# A nanobody against a Bacillaceae RNA 2',3'-cyclic phosphodiesterase

The starting design is a 122-residue nanobody (VHH) modeled against an RNA 2',3'-cyclic phosphodiesterase from Bacillaceae. All structures here are computed, so every effect on binding is a prediction, not a measurement.

Target: MAQHPHYFIGLTVSEEARRDLHTMEQRYSQTLLFKKWVHPQDYHLTLAFLGGSSDSQIEKVKQEVREYVKDVPPFSLALKGVGTFGKKEEPRIFWAGVTDPKELHILQRQVVHACETLGFTFDNKPFRPHITLSRKWKGKGSYQKNVEELQVEKDLTSSSWKVTNCVLFRTHLDRTPKYEIMATFPFGNVEEE

Starting nanobody: QVQLVESGGGSVQAGGSLRLSCAASGSIEYFFYMGWYRQAPGKQRELVAAIYFLSNINYADFVKGRFTISRDNAKNTVYLQMNSLKPEDTAVYYCKADDTEDDTGDADDVYWGQGTQVTVSS

Structure prediction before any mutation:
């Protein structure tokens, strides 16, 4: 077992988006039968996963990420639809999507590059922004058939919110909600919207 | 339930190379991580390399620079390319798939292969 806490860099969601996601969870959790639904205080969009990391590595991460994101322009996000990863009949991840501004990809690239300067390694898998809602389909029959029969709303949307920072999260295995914000990295030159 | 089968082990002289493969019986792309561990006689099992769902790759300090982990999600296979092998690398190498996203250690979400022997002679 890894001895160091796990960390990742990501985005929080607005309070309105959190409520919208939680409302969807409450409406569908008894009919879309997944093993685990994410606690509302744990909804997030991951930019880069760091895994188990030492205190000294994390202090360097904080310094480099702050520097690398300082000039990223603020941008807006909104919830946009739902989807799955894994087999369509038996998905492993059920997620909410977001709008896809160029600035989100710029931010993610800057975060990954900051971490790479510190020796973190990432494969070339494409960035697929999403907010995980639940994991591991456990329902009877296929997920796809259950969704069609229930006529689940396919177009989750919300009011937009402004993204002006990203954060470092630490995972706490012994509690729910399990993610703690360890640092906040504002985008530089942020002015009144 | 996922089953993991390692292959590619064998005997080589110091300085040589081996490529280990871990074939999974089902989709592994969205597991929390896939990894290689090793266990030498009389020692505890230790991490060699891991590749995470979110693309982060972690190497143990003792193998950094000599080994490369990669995956082919279409074939549900994870690889360990081992170069510049040393006698100290002699061990049984195990593939691990871990779907315990929050690192709780739930045994129902962790899968191990049966291992493949690597022997490096001086």
């Amino acid at each position: 077992m890894a001895q160091h806490p796990h960390y990742f860099i990501g985005l929080t969601v607005s309070e309105e988006a959190r409520r919208d996601l939680h409302t969807m969870e409450q409406r569908y959790s008894q009919t879309l039968l997944f093993k685990k639904w994410v606690h509302p205080q744990d909804y997030h969009l991951t930019l880069a996963f760091l895994g188990g990391s030492s205190d000294s590595q994390i202090e360097k991460v904080k310094q480099e990420v702050r520097e690398y994101v300082k000039d990223v322009p603020p941008f807006s996000l909104a919830l946009k639809g739902v989807g799955t990863f894994g087999k369509k009949e038996e998905p492993r991840i059920f997620w909410a999507g977001v709008t896809d501004p160029k600035e989100l990809h710029i931010l993610q690239r800057q975060v990954v590059h900051a971490c790479e300067t510190l020796g973190f390694t990432f494969d070339n898998k494409p960035f697929r922004p999403h907010i995980t809602l639940s994991r591991k389909w456990k329902g009877k029959g296929s997920y796809q058939k259950n969704v069609e029969e229930l006529q689940v709303e396919k177009d989750l949307t919300s009011s937009s919110w402004k993204v002006t920072n990203c954060v470092l999260f630490r995972t706490h295995l012994d509690r729910t909600p399990k993610y703690e914000i360890m640092a906040t990295f504002p985008f530089g030159n942020v002015e009144e919207e | 339930q996922v089953q993991l089968v390692e292959s590619g082990g064998g005997s080589v002289q110091a300085g040589g190379s081996l490529r280990l493969s871990c074939a999974a019986s089902g989709s592994i792309e969205y597991f929390f991580y896939m990894g290689w561990y090793r266990q030498a006689p009389g020692k505890q099992r230790e991490l060699v390399a891991a590749i995470y769902f979110l693309s982060n790759i972690n190497y143990a300090d003792f193998v950094k620079g000599r080994f490369t982990i990669s995956r082919d999600n279409a074939k549900n296979t994870v690889y360990l390319q081992m170069n510049s092998l040393k006698p100290e690398d002699t061990a049984v190498y195990y593939c691990k798939a871990d779907d315990t996203e929050d690192d709780t250690g739930d045994a129902d979400d962790v899968y191990w292969g049966q291992g493949t022997q690597v022997t490096v002679s001086s």

Residues are numbered sequentially along each chain, not by an antibody scheme. All three binding loops engage the target. CDR1 lies against target Phe85 and Arg92, while CDR2 covers target Phe49 and runs alongside Thr121 to Asp123. The acidic CDR3 forms salt bridges with target lysines and arginines. Each trial makes replacements in the nanobody and is compared with the parent sequence, the best design up to that point.

## Trial 1

The first variant is p.Tyr30Gly + p.Asn58Glu. In CDR1, Tyr30 rests on target Phe85, Gly86 and Arg92 and hydrogen-bonds to Arg128. Asn58 in CDR2 has no lasting contact.

The variant is a better predicted binder and becomes the parent sequence. Gly30 only grazes target Arg92 and Ile93, and Glu58 grazes Gly52. However, binder Glu29 now reaches Phe85, and Ser27 gains a backbone hydrogen bond to Arg92. Removing the ring may let CDR1 settle closer, although Glu58 could also contribute.

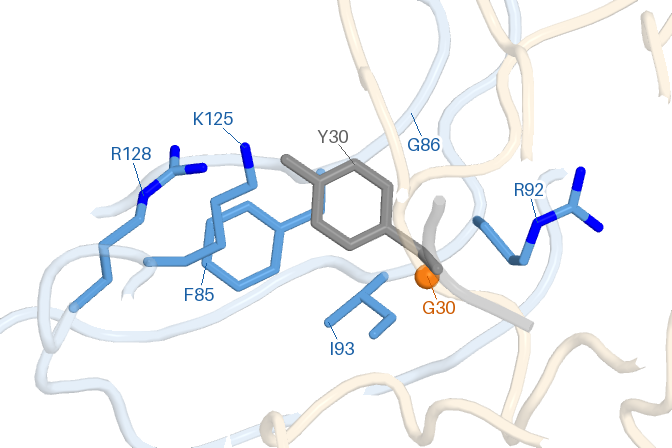
Position p.Tyr30Gly near target Phe85, Arg92 and Arg128, with the old side chain gray, the new one orange and target residues blue. The close-ups each come from a single predicted structure, whose polar contacts are dashed; the text follows the consensus of the predictions, so the two can differ.

## Trial 2

In p.Ser27Met + p.Ser55Asp, both serines give way. Ser27 touches target Gly86 and has the backbone bond to Arg92. Ser55 pairs backbone to backbone with target Asp123 and makes a further hydrogen bond to it.

This pair is predicted to destabilize the complex severely, and no reliable pose emerges. An aspartate beside Asp123 would bring like charges together, and methionine may crowd position 27.

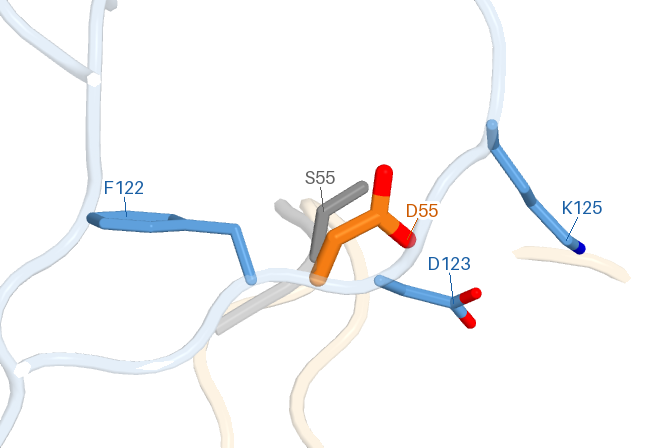
The p.Ser55Asp site beside target Phe122, Asp123 and Lys125.

## Trial 3

Binder Phe31 leans on target Arg92, and Leu54 lies against target Thr46 and Phe49. The trial tests p.Phe31Glu + p.Leu54Thr.

The result is a far poorer predicted binder, with no dependable placement. Glutamate might seem a natural partner for arginine, but position 31 may need nonpolar packing instead. The short, branched threonine may also fail to reach Thr46 and Phe49.

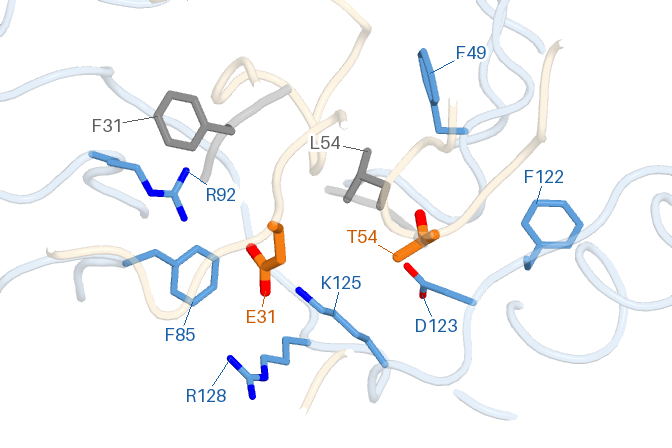
The p.Leu54Thr and p.Phe31Glu sites, with target Phe49, Phe85 and Arg92.

## Trial 4

Next comes p.Ser27Gln + p.Glu101Tyr. Ser27 sits against target Gly86 and Arg92, while Glu101 in CDR3 only brushes target Leu173 and Lys178.

Together they are predicted to destabilize the complex greatly, leaving its geometry uncertain. Both longer side chains tried at position 27 accompany a large loss, which suggests limited room. Neither is tested alone, however, and Tyr101 also removes a negative charge from a basic neighborhood.

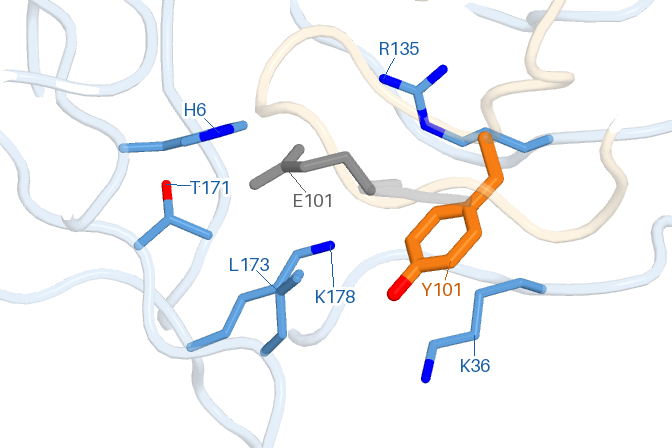
The p.Glu101Tyr variant overlaid on the parent's pose, near target His6, Leu173 and Lys178.

## Trial 5

The replacements p.Tyr52Lys + p.Thr104Ile alter a CDR2 ring that lies on target Phe49 and a CDR3 residue with no regular partner.

This design is a poorer predicted binder. Lys52 still meets Phe49 and Ile104 skims target Leu173, but binder Phe32, Phe53 and Leu54 lose contact with target His6, Ile93 and Thr46, respectively. A flexible, charged chain probably supports this cluster less well than a flat ring.

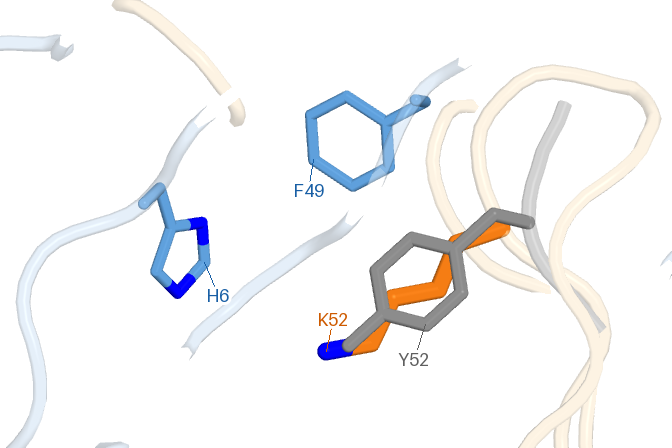
The p.Tyr52Lys site with target His6 and Phe49.

## Trial 6

Two CDR3 acids change in p.Asp103Tyr + p.Asp109Met. Asp103 forms a salt bridge with target Lys136, and Asp109 bridges both Lys35 and Lys136.

The exchange is predicted to destabilize the complex. Tyr103 lies along target Lys36 and Met109 along Lys35, and binder Asp108 picks up a salt bridge to Lys35. These contacts apparently do not repay the charge pairing lost at Lys136.

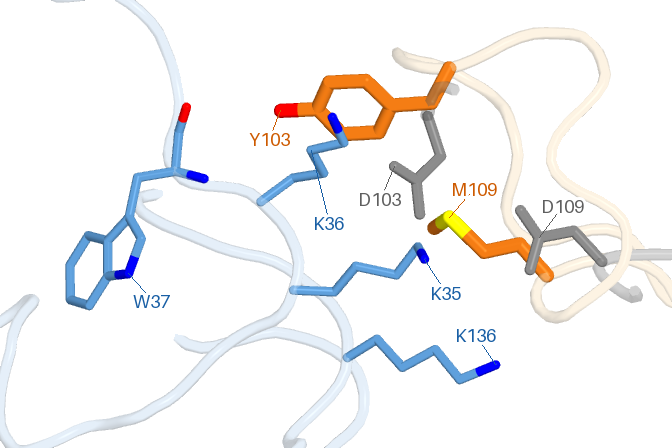
The p.Asp109Met and p.Asp103Tyr sites among target Lys35, Lys36 and Lys136.

## Trial 7

This trial combines p.Asn56Gly + p.Val110Asn. Asn56 contacts target Phe49 and Phe122, whereas Val110 has no consistent target contact.

A better predicted binder results, and it becomes the parent sequence. Gly56 touches the target only lightly, and Asn110 remains unengaged. Elsewhere, binder Tyr52 reaches target Gly51, Glu101 hydrogen-bonds to His6, and Asp99 gains a backbone bond to Arg135, though Ser55 loses its extra bond to Asp123. Glycine may ease the CDR2 turn, but its effect is not separated from that of Asn110.

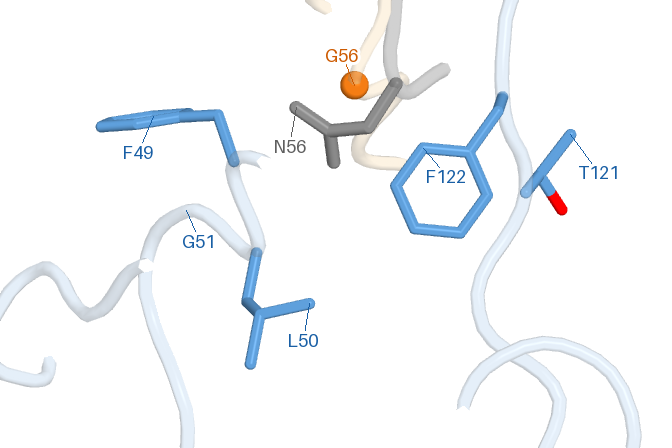
The p.Asn56Gly site near target Phe49, Thr121 and Phe122.

## Trial 8

The pair p.Ile28Leu + p.Ile57Val is chemically conservative. Ile28 grazes target Arg92. Ile57 pairs its backbone with target Thr121 and packs along Thr121, Phe122 and Asp123.

The variant is a poorer predicted binder. Val57 keeps the same partners, Leu28 loses touch with the target, and CDR3 gives up contacts with target Arg135 and Leu173. Valine may cover less surface, but the contacts offer no clear explanation.

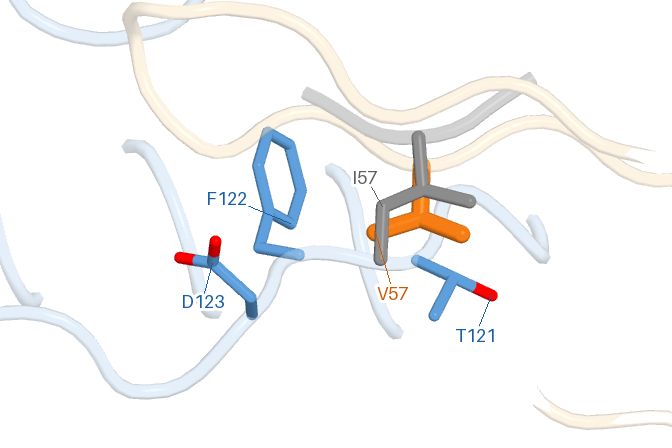
The p.Ile57Val site along target Thr121, Phe122 and Asp123.

## Trial 9

In p.Phe53Tyr + p.Asp109Glu, each side chain grows a little. Phe53 nestles against target Phe85 and Ile93, and Asp109 bridges target Lys35 and Lys136.

These replacements are predicted to destabilize the complex. Tyr53 keeps Ile93 but loses Phe85, and Glu109 keeps Lys35 but loses Lys136. The hydroxyl may displace the ring from its nonpolar seat, while the longer acid may be poorly placed to serve both lysines.

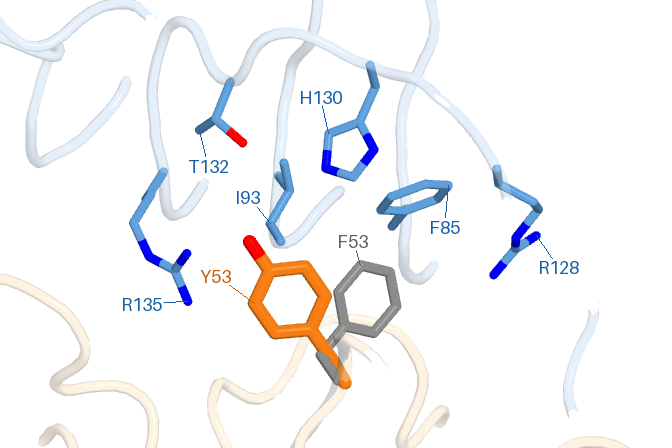
The p.Phe53Tyr site, with target Phe85, Ile93 and His130.

## Trial 10

The variant p.Glu29Asn + p.Asp108Tyr removes two acids. Glu29 lies on target Phe85, makes a backbone bond to Arg92 and forms a salt bridge with Arg128. Asp108 has a backbone bond to target Lys136 and a salt bridge with Lys138.

It is a much poorer predicted binder and cannot be placed with confidence. Losing charge anchors in both CDR1 and CDR3 is a plausible cause, though their shares are unknown.

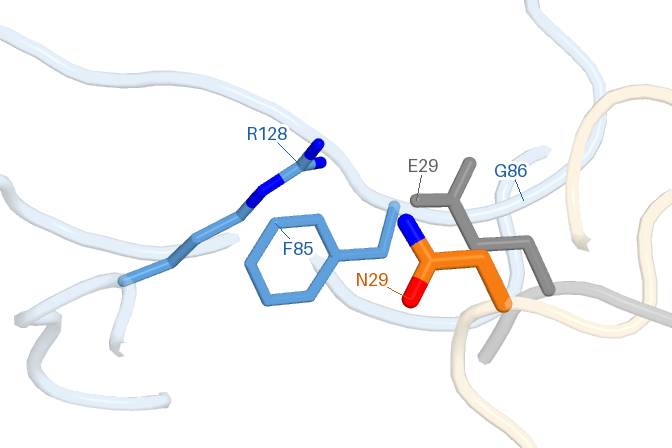
The p.Glu29Asn site near target Phe85, Gly86 and Arg128.

## Trial 11

Here the replacements are p.Leu54Glu + p.Thr100Ile. Leu54 packs against target Thr46 and Phe49, and Thr100 makes glancing contact with target Arg135.

The combination is predicted to stabilize the complex and is carried forward. Glu54 preserves the packing and adds a hydrogen bond to target His130. Unlike threonine, glutamate seems long enough to fill the site while offering a polar tip. Ile100 lies against target Lys35, Lys36, Arg135 and Lys136, probably using their hydrocarbon stems. Either replacement could supply the gain.

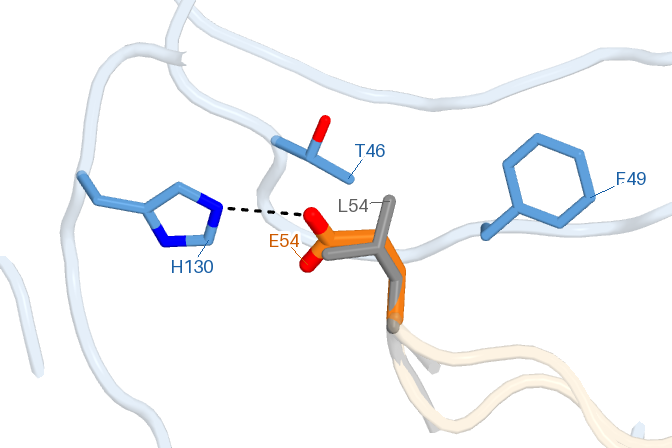
The p.Leu54Glu site with target Thr46, Phe49 and His130.

## Trial 12

Both replacements in p.Phe31Leu + p.Tyr33Ser remove CDR1 rings. Phe31 rests on target Arg92, and Tyr33 touches target Met1.

The design is a far poorer predicted binder, and its pose shifts. Leu31 contacts Phe85 and Arg92, while Ser33 has no steady partner. Binder Ser27 and Glu29 lose their backbone bonds to Arg92, and Glu29 leaves Phe85, suggesting that the loop has slipped from its seat.

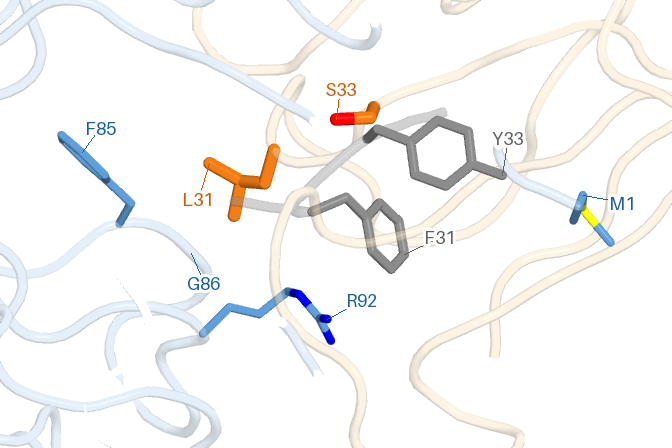
The p.Phe31Leu and p.Tyr33Ser sites, with target Met1, Phe85 and Arg92.

## Trial 13

The next pairing is p.Phe31Leu + p.Ser55Gly. Phe31 contacts target Arg92, and Ser55 holds target Asp123 through its backbone.

Predicted binding is essentially unchanged, so the parent sequence stays. Both contacts survive, as is reasonable when leucine retains nonpolar bulk and a backbone bond needs no side chain. The loss in trial 12 therefore probably involves Ser33.

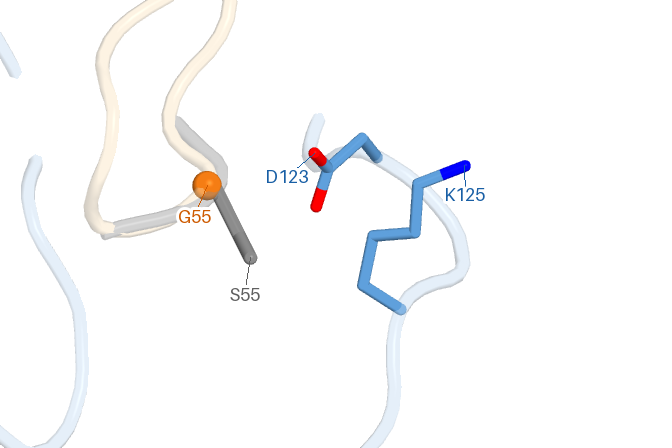
The p.Ser55Gly site beside target Asp123 and Lys125.

## Trial 14

In the parent, Gly30 skims target Arg92, Ile93 and Arg135, and Ile57 lies along target Thr121 to Asp123. This trial introduces p.Gly30Pro + p.Ile57Asn.

The model predicts strong destabilization of the complex and finds no trustworthy pose. Proline may force an unsuitable CDR1 backbone, and asparagine gives up the nonpolar surface of isoleucine. Either could be responsible.

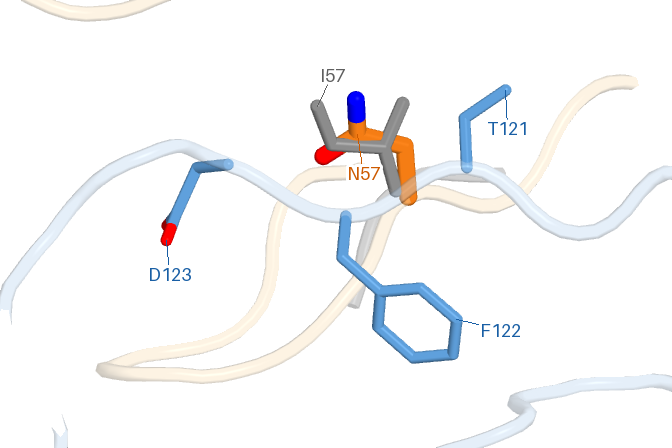
The p.Ile57Asn site along target Thr121, Phe122 and Asp123.

## Trial 15

The variant p.Phe31Leu + p.Gly105Asp changes the ring on target Arg92 and a CDR3 glycine with no persistent contact.

It is neither a better nor a poorer predicted binder to any clear degree, and is not retained. Leu31 again packs against Arg92, and Asp105 finds no partner. Binder Glu101 trades its salt bridge with target Lys178 for a backbone bond. Extra negative charge seems to offer little without a partner.

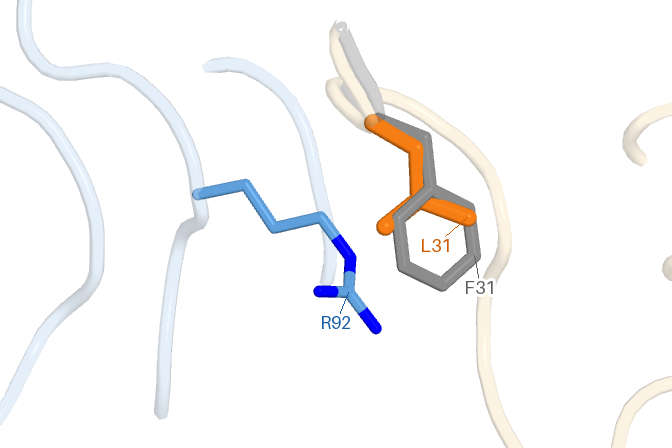
The p.Phe31Leu site against target Arg92.

## Trial 16

This trial joins p.Phe31Leu + p.Tyr33Ser + p.Ser55Gly + p.Asp98Ser. Phe31, Tyr33 and Ser55 contact target Arg92, Met1 and Asp123, respectively, while Asp98 has no lasting partner.

The set is predicted to stabilize the complex and is adopted. Leu31 and Gly55 keep their contacts, and neither new serine engages the target. Binder Glu58 now packs against target Gly52, and Asp103 against Leu173. The pair that fares badly in trial 12 is thus accommodated alongside Gly55 and Ser98. Altered loop shape could be the reason, but the contacts do not settle it.

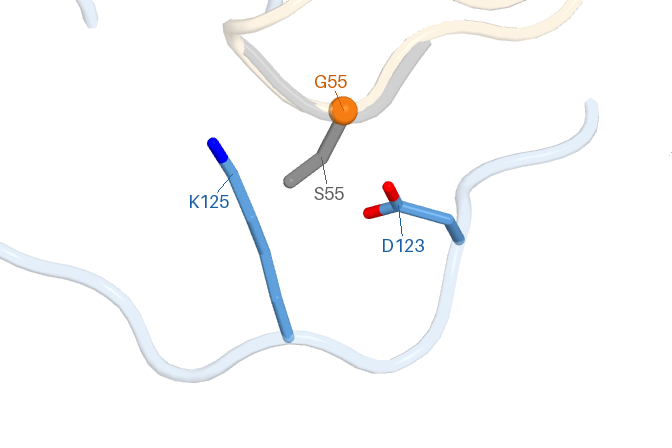
The p.Ser55Gly site with target Asp123 and Lys125.

## What the target wants

The best design carries the replacements from trials 1, 7, 11 and 16. It is a far better predicted binder than the start, with a confidently modeled interface.

Final nanobody: QVQLVESGGGSVQAGGSLRLSCAASGSIEGLFSMGWYRQAPGKQRELVAAIYFEGGIEYADFVKGRFTISRDNAKNTVYLQMNSLKPEDTAVYYCKASDIEDDTGDADDNYWGQGTQVTVSS

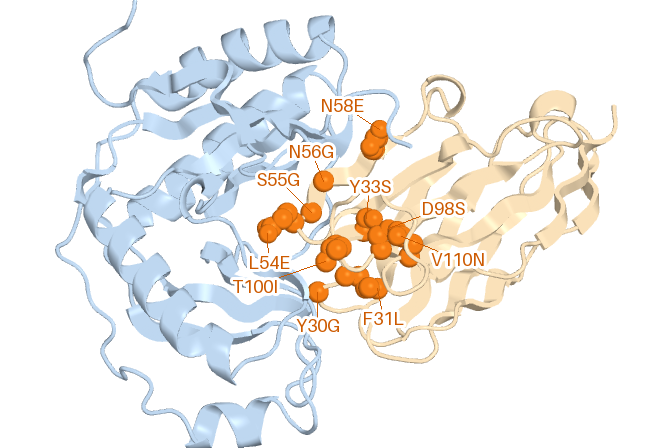
The final complex, with the target pale blue, the nanobody pale orange and side chains that differ from the start as orange spheres.

In CDR1, the predictions favor a small Ser27, Glu29 paired with target Arg128, glycine at 30, and leucine or phenylalanine at 31 against target Arg92.

In CDR2, they favor Tyr52 on target Phe49, Phe53 against Phe85 and Ile93, and Glu54 reaching His130. Small residues at 55 and 56, followed by Ile57, suit the backbone pairing with target Thr121 and Asp123.

In CDR3, they favor nonpolar Ile100 against target Lys36 amid well-placed acids: Asp99 for Arg92 and Lys136, Glu101 for Lys178, and Asp109 for Lys35 and Lys136.

The predictions argue against long side chains at 27, proline at 30, acids at 31 or 55, smaller or polar residues at 57, and removal of salt-bridging acids. Because every replacement is tested in combination, these preferences remain inferences that can depend on the surrounding sequence.